Ranking antibody variants against a Buchnera ferredoxin

The surface this antibody Fv covered on the 2Fe-2S ferredoxin of Buchnera aphidicola consisted mostly of loops, along with short helical stretches and the C-terminal tail. All structures and outcomes here were computed rather than measured, so real binding may differ.

Target sequence: MPKVLFLPHKILLPKSIECEAQTGETILTVALRNNIKLEHACEQSCACSTCHCIIKKGFFSLSGWSEKEDDILDKAWGLQSESRLSCQAVIGKSDIEVEIPLYNLNYTVEY

Starting Fv: VH: QVQLVQSGAEVKKPGASVKVSCKASGYTFTKYALHWVRQAPGQGLEWMGYIFPLRGFIKYAQNFQDRVTMTRDTSISTAYMELSRLRSDDTAVYYCARNLTEYPDTPFAYWGQGTTVTVSS VL: DIVMSQSPSSLSASVGDRVTITCKSSQSLFFIDANKNLLAWYQQKPGKSPKLLIYWASTRASGVPDRFSGSGSGTDFTLTISSLQPEDFATYYCQQYLGGFTFGQGTKLEIK

This is the structural model for those sequences.
């Protein structure tokens, strides 16, 4: 059973929480059933960046990213090299560590 | 130890393009953004943009977005900045720089040695 | 764009002097979500690339001597060198990183 460690978050999670997960679940699904209220305004449609998360360990064990996911992430606040949309990232066989950005934009920000 | 080693000086004519390379070592190339910053003779520093090498996430400074292209080759841990349609006021030293952390919205902790580009007719 | 203004543009000082360089931004650099001012200071010696001295307005980067200190918040920031050493003669730049990246025009510190 892979484990998902959600790192501490100022608003959502004062201390880290380790969750059991199953291969094939999304990170968002694991978060929501463990009462971690990740934003998900587009309801997993890959149309917004509100479910943005950063994978601190185990990034390459997750399902591959698509060009569509990358297009959304490219404009997310707090983007890092190992950023994913939690609604699109499918858990594989390895444990992962997940950081939730301090805030998420619900839409693309013009520069 | 983190090192950023840039390509050598270039002399160009107006209207040409220049491509500067930045070879990284001493850290995981794909985890950090690489920024490009220039400095005209006797002037201050001007940010041009960044690239995240793994997936090619890019942000260009608005005043360069029409003329700058940032690319990379992860197999040799090398980033590139190409500036097209050169003008005499593009004469500057061009630096690559890496962020302090894996967040791109952090200061620049490591810098390349700089590449002098001279544009003269 | 967030505009950064440094003062003075140059100054002359002697070894052992205390020097103060100021930096002013066109808008507040306080980022409430991180509870930090997103302001950095760099040192650049002639012919060399910049070196990060200070970030978050007041945090010294690794290996930076404690004679360098940063202070200020919001729109007004200060770099202080408490006892000037021969190796401190350089140009100093502030930088905001709240929205894009903008540098001050620089302050050249020369030996008197």
């Amino acid at each position: 059973m892979p484990k998902v460690l959600f790192l501490p978050h100022k608003i959502l999670l004062p201390k880290s929480i380790e969750c059991e997960a199953q291969t094939g679940e999304t990170i968002l699904t694991v978060a929501l059933r463990n009462n971690i209220k990740l934003e998900h305004a587009c309801e997993q449609s890959c149309a917004c960046s509100t479910c943005h998360c950063i994978i601190k360990k185990g990034f390459f064990s997750l399902s591959g990213w698509s060009e569509k996911e990358d297009d959304i992430l490219d404009k997310a606040w707090g983007l890092q090299s190992e950023s994913r949309l939690s609604c699109q990232a499918v858990i594989g066989k390895s444990d992962i560590e997940v950081e939730i950005p301090l805030y998420n934009l619900n839409y693309t920000v013009e520069y | 130890q983190v090192q950023l080693v840039q390509s050598g000086a270039e002399v160009k004519k107006p209207g040409a393009s220049v491509k500067v390379s930045c070879k990284a070592s001493g850290y995981t190339f794909t985890k950090y953004a690489l920024h490009w910053v220039r400095q005209a003779p006797g002037q201050g520093l001007e940010w041009m943009g960044y690239i995240f090498p793994l997936r090619g996430f890019i942000k260009y400074a608005q005043n360069f977005q029409d003329r700058v292209t940032m690319t990379r080759d992860t197999s040799i841990s090398t980033a590139y900045m190409e500036l097209s349609r050169l003008r005499s006021d593009d004469t500057a030293v061009y630096y690559c720089a890496r962020n302090l952390t894996e967040y791109p919205d952090t200061p620049f902790a490591y810098w390349g040695q700089g590449t002098t580009v001279t544009v003269s007719s | 764009d967030i505009v950064m203004s440094q003062s003075p543009s140059s100054l002359s000082a002697s070894v052992g002097d205390r020097v103060t360089i100021t930096c002013k931004s066109s808008q507040s650099l306080f980022f409430i979500d991180a509870n930090k001012n997103l302001l950095a200071w760099y040192q650049q010696k002639p012919g060399k690339s910049p070196k990060l001295l200070i970030y978050w307005a007041s945090t010294r980067a690794s290996g930076v001597p404690d004679r360098f200190s940063g202070s200020g918040s919001g729109t007004d920031f200060t770099l202080t060198i408490s006892s000037l050493q021969p190796e401190d003669f350089a140009t100093y730049y502030c930088q905001q990183y709240l929205g894009g990246f903008t540098f001050g025009q620089g302050t050249k510190l020369e030996i008197k």

Numbering runs sequentially along each chain, with no antibody scheme applied. Each mutant was made from the best design so far, called the parent, and compared with it.

The first mutant was light-chain D33W in CDR-L1. The starting Fv could not be placed reliably on the target, so the aspartate had no assignable contacts. Predicted affinity worsened. The mutant's placement was also uncertain, leaving no structural explanation.

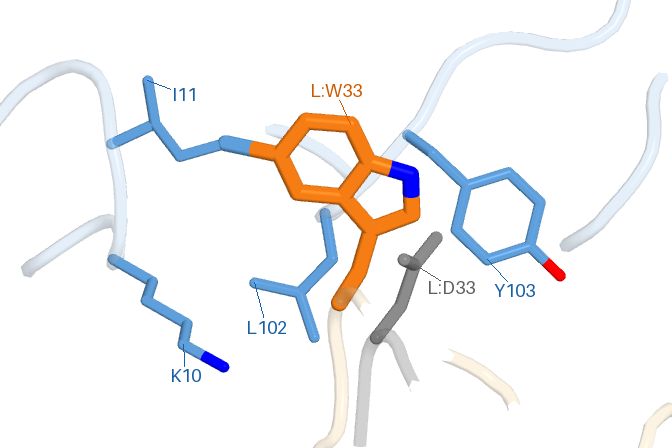
Light-chain D33W near target K10, I11, L102 and Y103, with the old side chain gray, the new one orange and target residues blue. The close-ups each come from a single predicted structure, whose polar contacts are dashed; the discussion ignores those that don't recur across predictions.

Heavy-chain D105H changed a CDR-H3 aspartate whose contacts were likewise unknown. With this swap, the Fv was predicted to bind far more tightly, and it became the parent. It now had a defined pose, with the histidine against target W77. A largely neutral ring probably suited that indole better than a carboxylate, which is costly to bury.

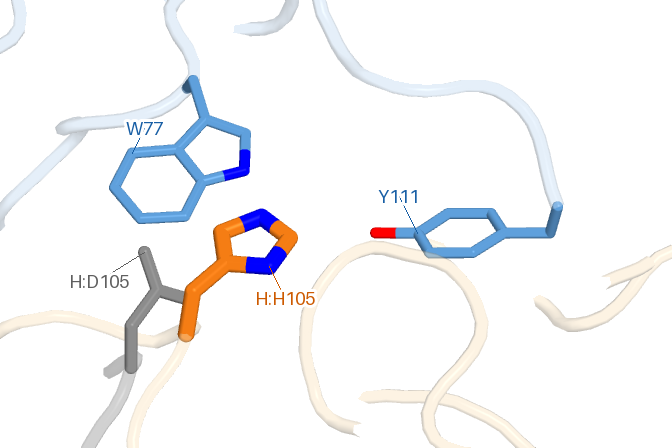
Heavy-chain D105H with target W77 and Y111.

Heavy-chain F57R replaced a CDR-H2 phenylalanine that lay against target D70, L73, D74 and L79. As a result, a great deal of predicted affinity was lost, and no reliable pose remained. Although arginine might seem a match for the aspartates, this parent may have depended on the ring's fit against the leucines.

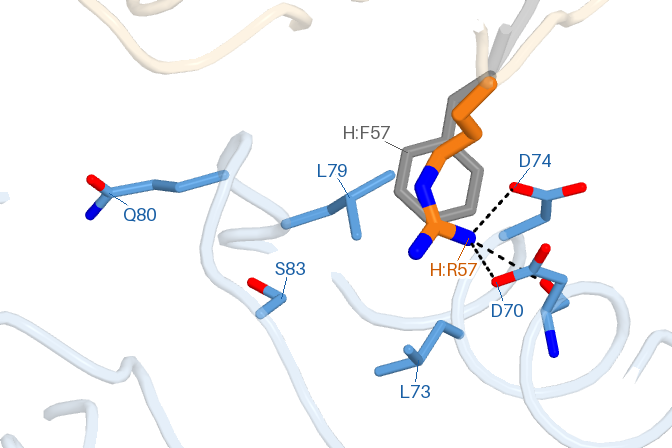
Heavy-chain F57R among target D70, L73, D74 and L79.

Light-chain G99K added a side chain in CDR-L3, where glycine only grazed target Y111. The modelled complex was likely no different in strength from the parent, which stayed. The lysine just brushed target E110, apparently too lightly for the opposite charges to matter.

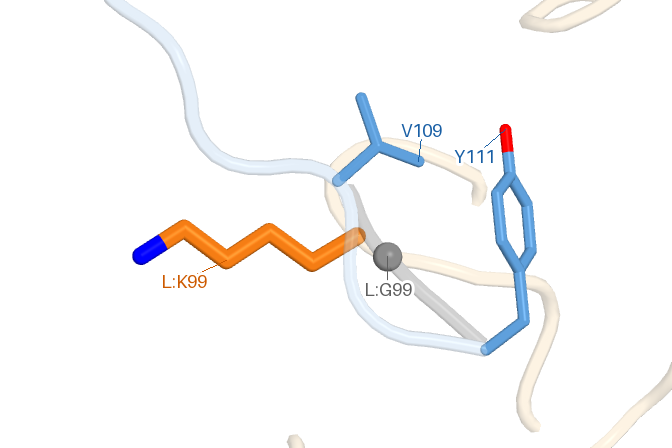
Light-chain G99K near target V109 and Y111.

Heavy-chain Y103S/P104L came together with light-chain L38S/L98F. The tyrosine had touched target I54, G78, Q80 and Y103 and hydrogen-bonded to Q80 and E99, while the proline skimmed target W77 and L79. Both light-chain leucines had contacted target W77. Predicted affinity was maintained, and the parent was kept. Heavy-chain L104 packed against target L79 and bonded to it backbone to backbone, but the serine kept only target G78 and both light-chain positions loosened their hold on W77. Gains and losses may have cancelled.

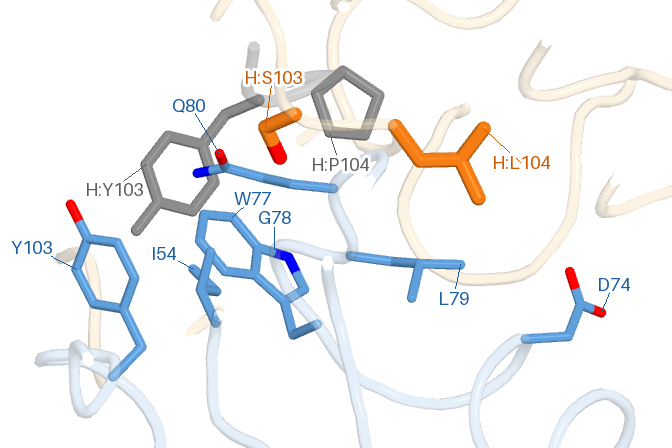
Heavy-chain Y103S/P104L with target I54, W77, G78, L79, Q80 and Y103.

Light-chain D33P removed an aspartate that now rested on target Y103. The Fv was predicted to bind slightly more tightly, and the swap was carried forward. Proline reached both L102 and Y103 on the target, suggesting that a compact, uncharged side chain fitted this hydrophobic spot.

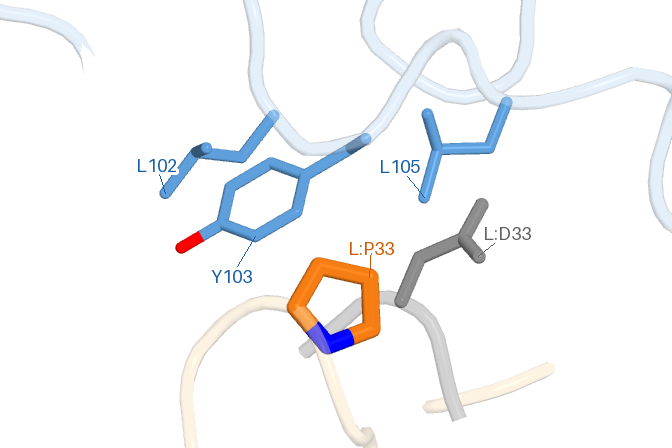
Light-chain D33P beside target L102, Y103 and L105.

Heavy-chain F57M exchanged the ring lying on target D70, L73, D74 and L79 for a flexible chain. The swap cost predicted affinity. Methionine touched the same residues, but the pose shifted and heavy-chain R55, K59 and H105 lost hydrogen bonds to the target backbone. In this parent, the ring's shape probably mattered beyond its hydrophobicity.

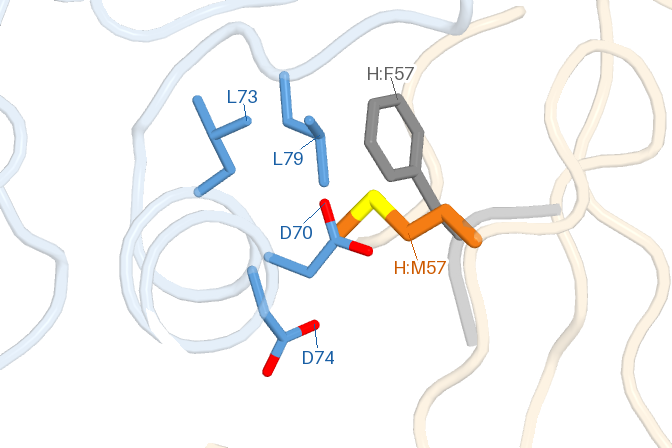
Heavy-chain F57M with target D70, L73, D74 and L79, the old binder overlaid on the new pose.

Light-chain L98Y altered a CDR-L3 leucine that packed against target W77 and bonded to it through the backbone. The modelled complex was likely looser than the parent's. Tyrosine made no lasting contact, and the Fv moved, drawing heavy-chain F57 off target L73 and L79. An aromatic ring may fit poorly here, as phenylalanine had also scarcely reached W77.

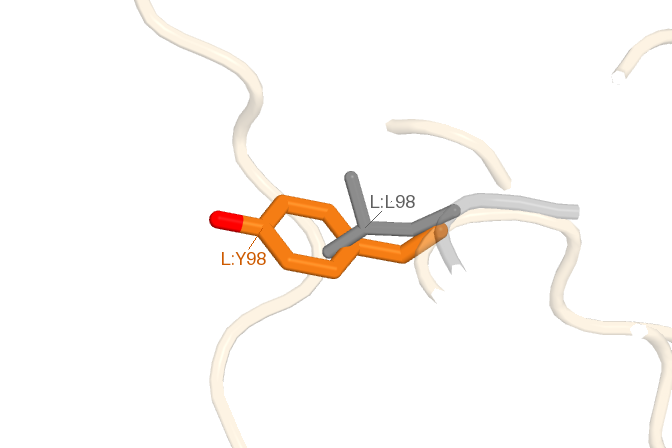
Light-chain L98Y, the old binder overlaid on the new pose, with no target residue near enough to draw.

Light-chain G99H replaced a glycine that had no stable target contact in this parent. Computed affinity worsened. Histidine found no partner either, while the pose shifted and hydrogen bonds to the backbone of target D74 and S81 disappeared. Any effect seemed indirect, since local contacts did not explain it.

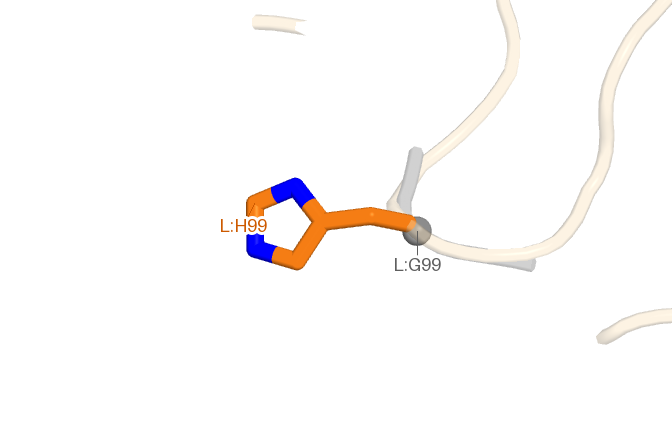
Light-chain G99H, the old binder overlaid on the new pose, with no target residue in drawing range.

Light-chain P33M changed the proline sitting on target L102 and Y103. With methionine, the Fv was expected to bind less tightly. In a shifted pose, the new residue lay on target W77 and made a backbone hydrogen bond to N106. Leaving the proline's hydrophobic spot probably cost more than these contacts repaid.

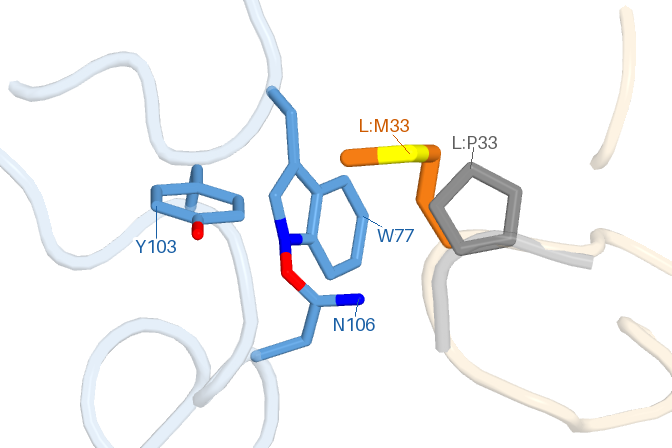
Light-chain P33M with target W77, Y103 and N106, the old binder overlaid on the new pose.

Heavy-chain F57R/Y103S/P104L was combined with light-chain G99K. The phenylalanine had covered target D70, L73, D74 and L79, the tyrosine target W77, G78, Q80 and Y103, and the proline target L79, while the glycine had no regular partner. Predicted affinity was gained, and this mutant became the parent.

Arginine formed salt bridges with target D70 and D74 while still touching L73. Leucine made a backbone-to-backbone bond with target L79 and packed against L79 and Y111, serine made only glancing contacts, and lysine lay against target E110. None of these swaps had helped in earlier mutants, and none can take the credit alone. One possibility is that the altered CDR-H3 secured target L79, making the phenylalanine dispensable.

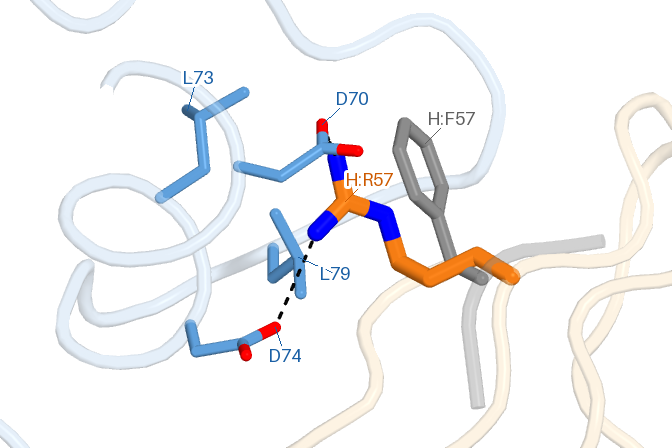
Heavy-chain F57R with target D70, L73, D74 and L79, the old binder overlaid on the new pose.

Light-chain P33L replaced the proline, now touching only target Y103. The modelled complex was likely as tight as the parent's, and proline stayed. Leucine kept target Y103 and added L105, though some heavy-chain contacts with the target's tail lapsed. Unlike methionine in the earlier parent, it remained on the same patch, which may explain the tolerance.

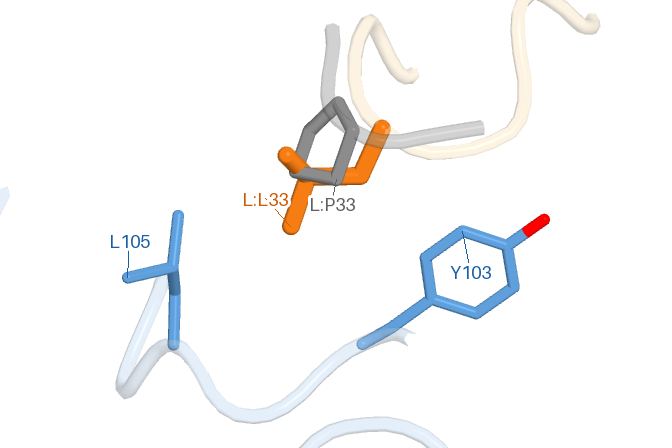
Light-chain P33L beside target Y103 and L105.

Heavy-chain Y50W/L54W was paired with light-chain F31M/G100R. The tyrosine had touched target Y111, the leucine target F59, F60, S81 and E82, and the phenylalanine target W77, Y103 and Y107. The glycine had shared a backbone hydrogen bond with target E110. Predicted affinity worsened. Heavy-chain W50 moved to target L79, heavy-chain W54 kept only F59 and F60, methionine lost target Y107, and arginine held nothing steadily. A weaker grip on the tail was a plausible cause, though no swap was isolated.

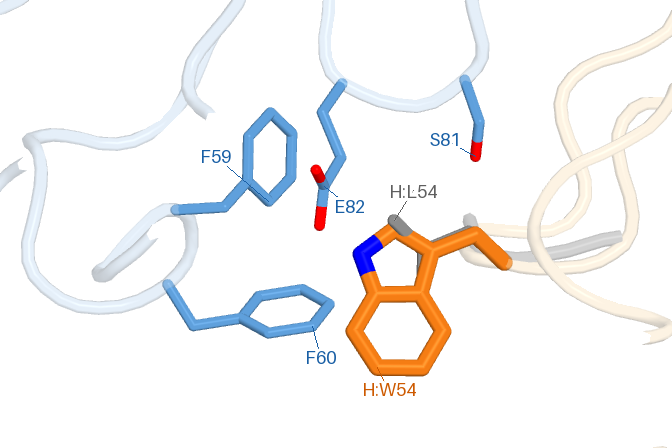
Heavy-chain L54W with target F59, F60, S81 and E82.

Heavy-chain F52T/R55M/K59H came with light-chain K99N. The phenylalanine had covered target L79, Q80 and S81, and the arginine had lain on target F59 and W65 while pairing with D70. Heavy-chain K59 had paired with target D74, and light-chain K99 had touched target E110. The Fv was predicted to bind far less tightly and could no longer be placed reliably. Removing an aromatic contact together with positive charges facing an acidic surface was probably too much, but the blame could not be divided.

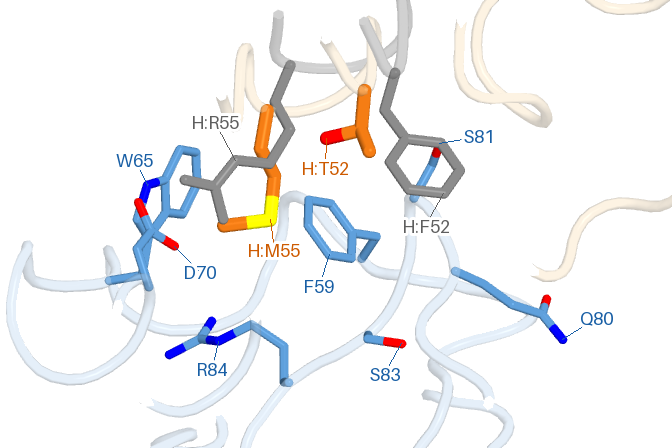
Heavy-chain F52T/R55M with target F59, W65, D70, Q80 and S81.

Light-chain F31V shrank the CDR-L1 residue touching target W77, Y103 and Y107. Predicted affinity was neither gained nor lost, so the parent stood. Valine contacted target W77 and V109, while light-chain S28, F30 and A34 picked up contacts that may have compensated for the missing ring.

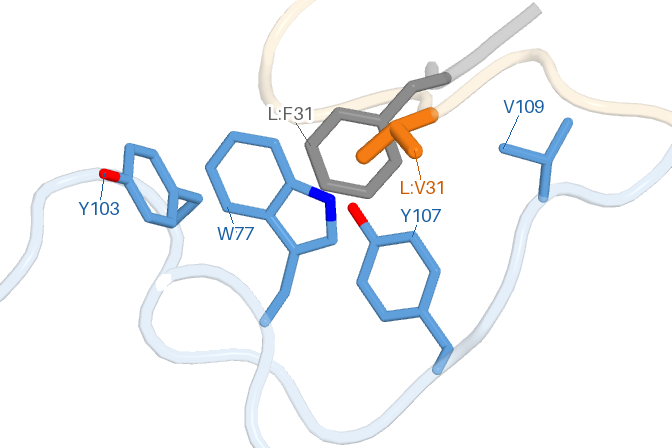
Light-chain F31V among target W77, Y103, Y107 and V109.

Heavy-chain K31Q neutralized a CDR-H1 lysine that formed a salt bridge with target E82. The computed complex was likely about as stable as the parent's, and lysine was retained. Glutamine hydrogen-bonded to the same glutamate, suggesting that a polar partner was enough.

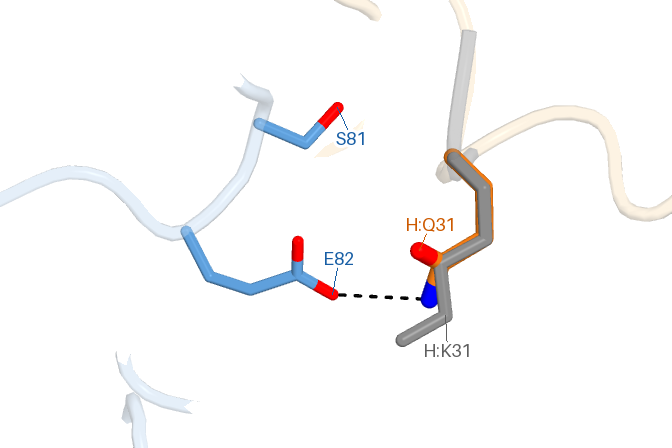
Heavy-chain K31Q beside target S81 and E82.

Light-chain A34I enlarged a CDR-L1 alanine resting on target Y103. Expected affinity was maintained, and the swap was not kept. Isoleucine also reached target W77, but contacts elsewhere with target V109 and E110 were lost, perhaps offsetting the extra packing.

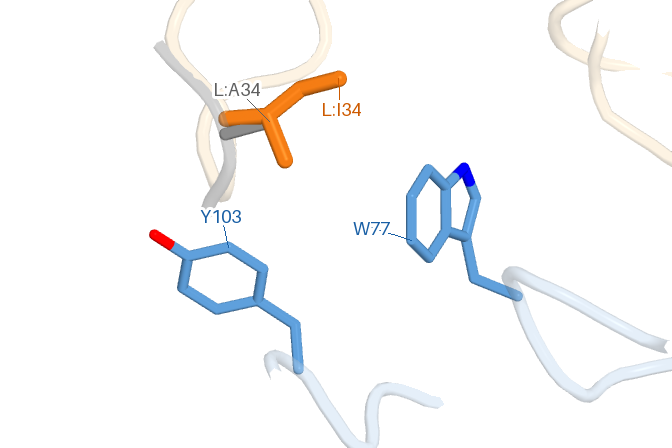
Light-chain A34I with target W77 and Y103.

Heavy-chain R57I removed the arginine that bridged target D70 and D74 and touched L73. The Fv was predicted to bind about as tightly, and arginine stayed. Isoleucine touched only target D70, while heavy-chain R55 regained hydrogen bonds to the backbone of target S81 and S83. The salt bridges at heavy-chain position 57 therefore seemed replaceable in this parent.

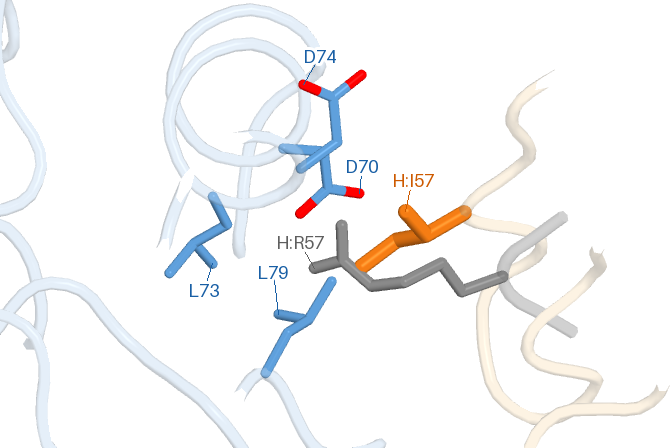
Heavy-chain R57I among target D70, L73, D74 and L79.

Light-chain K99R changed the lysine lying against target E110. It brought no net gain or loss of predicted affinity, leaving the parent in place. Arginine added a salt bridge with E110, possibly balanced by lost heavy-chain packing on target V109 and Y111.

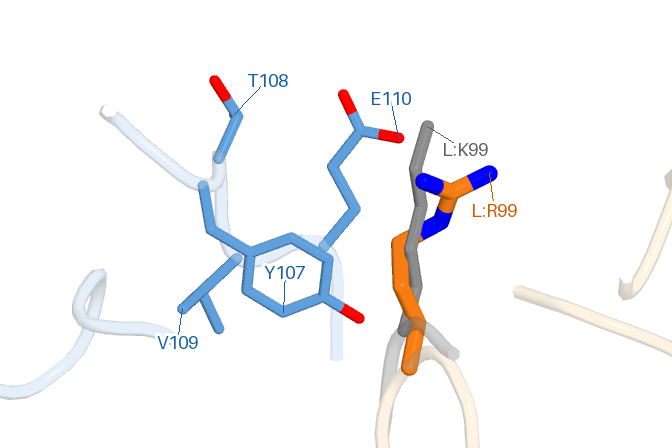
Light-chain K99R with target Y107, T108, V109 and E110.

The best design overall carried heavy-chain F57R/Y103S/P104L/D105H and light-chain D33P/G99K. Its predicted binding was far better than that of the starting Fv, and its interface was modelled with moderate confidence.

Final Fv: VH: QVQLVQSGAEVKKPGASVKVSCKASGYTFTKYALHWVRQAPGQGLEWMGYIFPLRGRIKYAQNFQDRVTMTRDTSISTAYMELSRLRSDDTAVYYCARNLTESLHTPFAYWGQGTTVTVSS VL: DIVMSQSPSSLSASVGDRVTITCKSSQSLFFIPANKNLLAWYQQKPGKSPKLLIYWASTRASGVPDRFSGSGSGTDFTLTISSLQPEDFATYYCQQYLKGFTFGQGTKLEIK

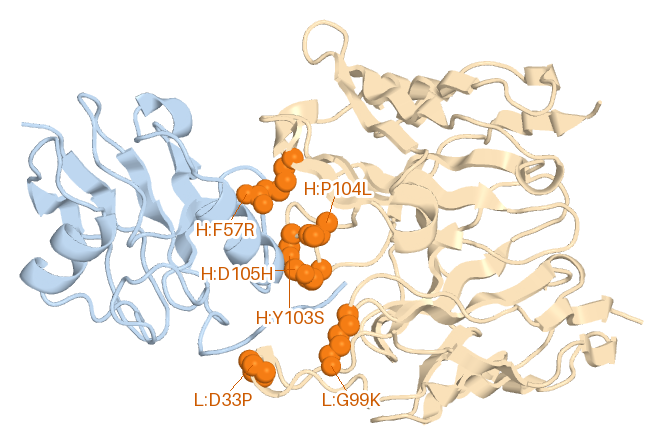
The whole final complex, with the target pale blue, the binder pale orange and side chains that differ from the start as orange spheres.

Taken together, the predictions favored a binder that held the target loop from W77 to S81. The clearest single preference was histidine over aspartate at heavy-chain 105, against target W77. Around it, the best design placed a leucine at heavy-chain 104 and an aromatic ring at heavy-chain 52, both on target L79. Basic heavy-chain R55 and K59 faced target D70 and D74, and heavy-chain L54 covered target F59 and F60. Heavy-chain Y50 and light-chain G100 and F101 held the target's tail at E110 and Y111. Support for these surrounding positions came only from contacts and grouped swaps.

The predictions also favored proline or leucine at light-chain 33, against target Y103. They accepted lysine or glutamine at heavy-chain 31, lysine or arginine at light-chain 99, and hydrophobic residues of different sizes at light-chain 31 and 34. Heavy-chain 57 depended on context: phenylalanine was preferred before the accompanying CDR-H3 and CDR-L3 swaps, while arginine and isoleucine served about equally afterward. The predictions disfavored tryptophan or methionine at light-chain 33, tyrosine at light-chain 98, histidine at light-chain 99, and grouped swaps that loosened the tail or stripped CDR-H2 of aromatic and basic contacts.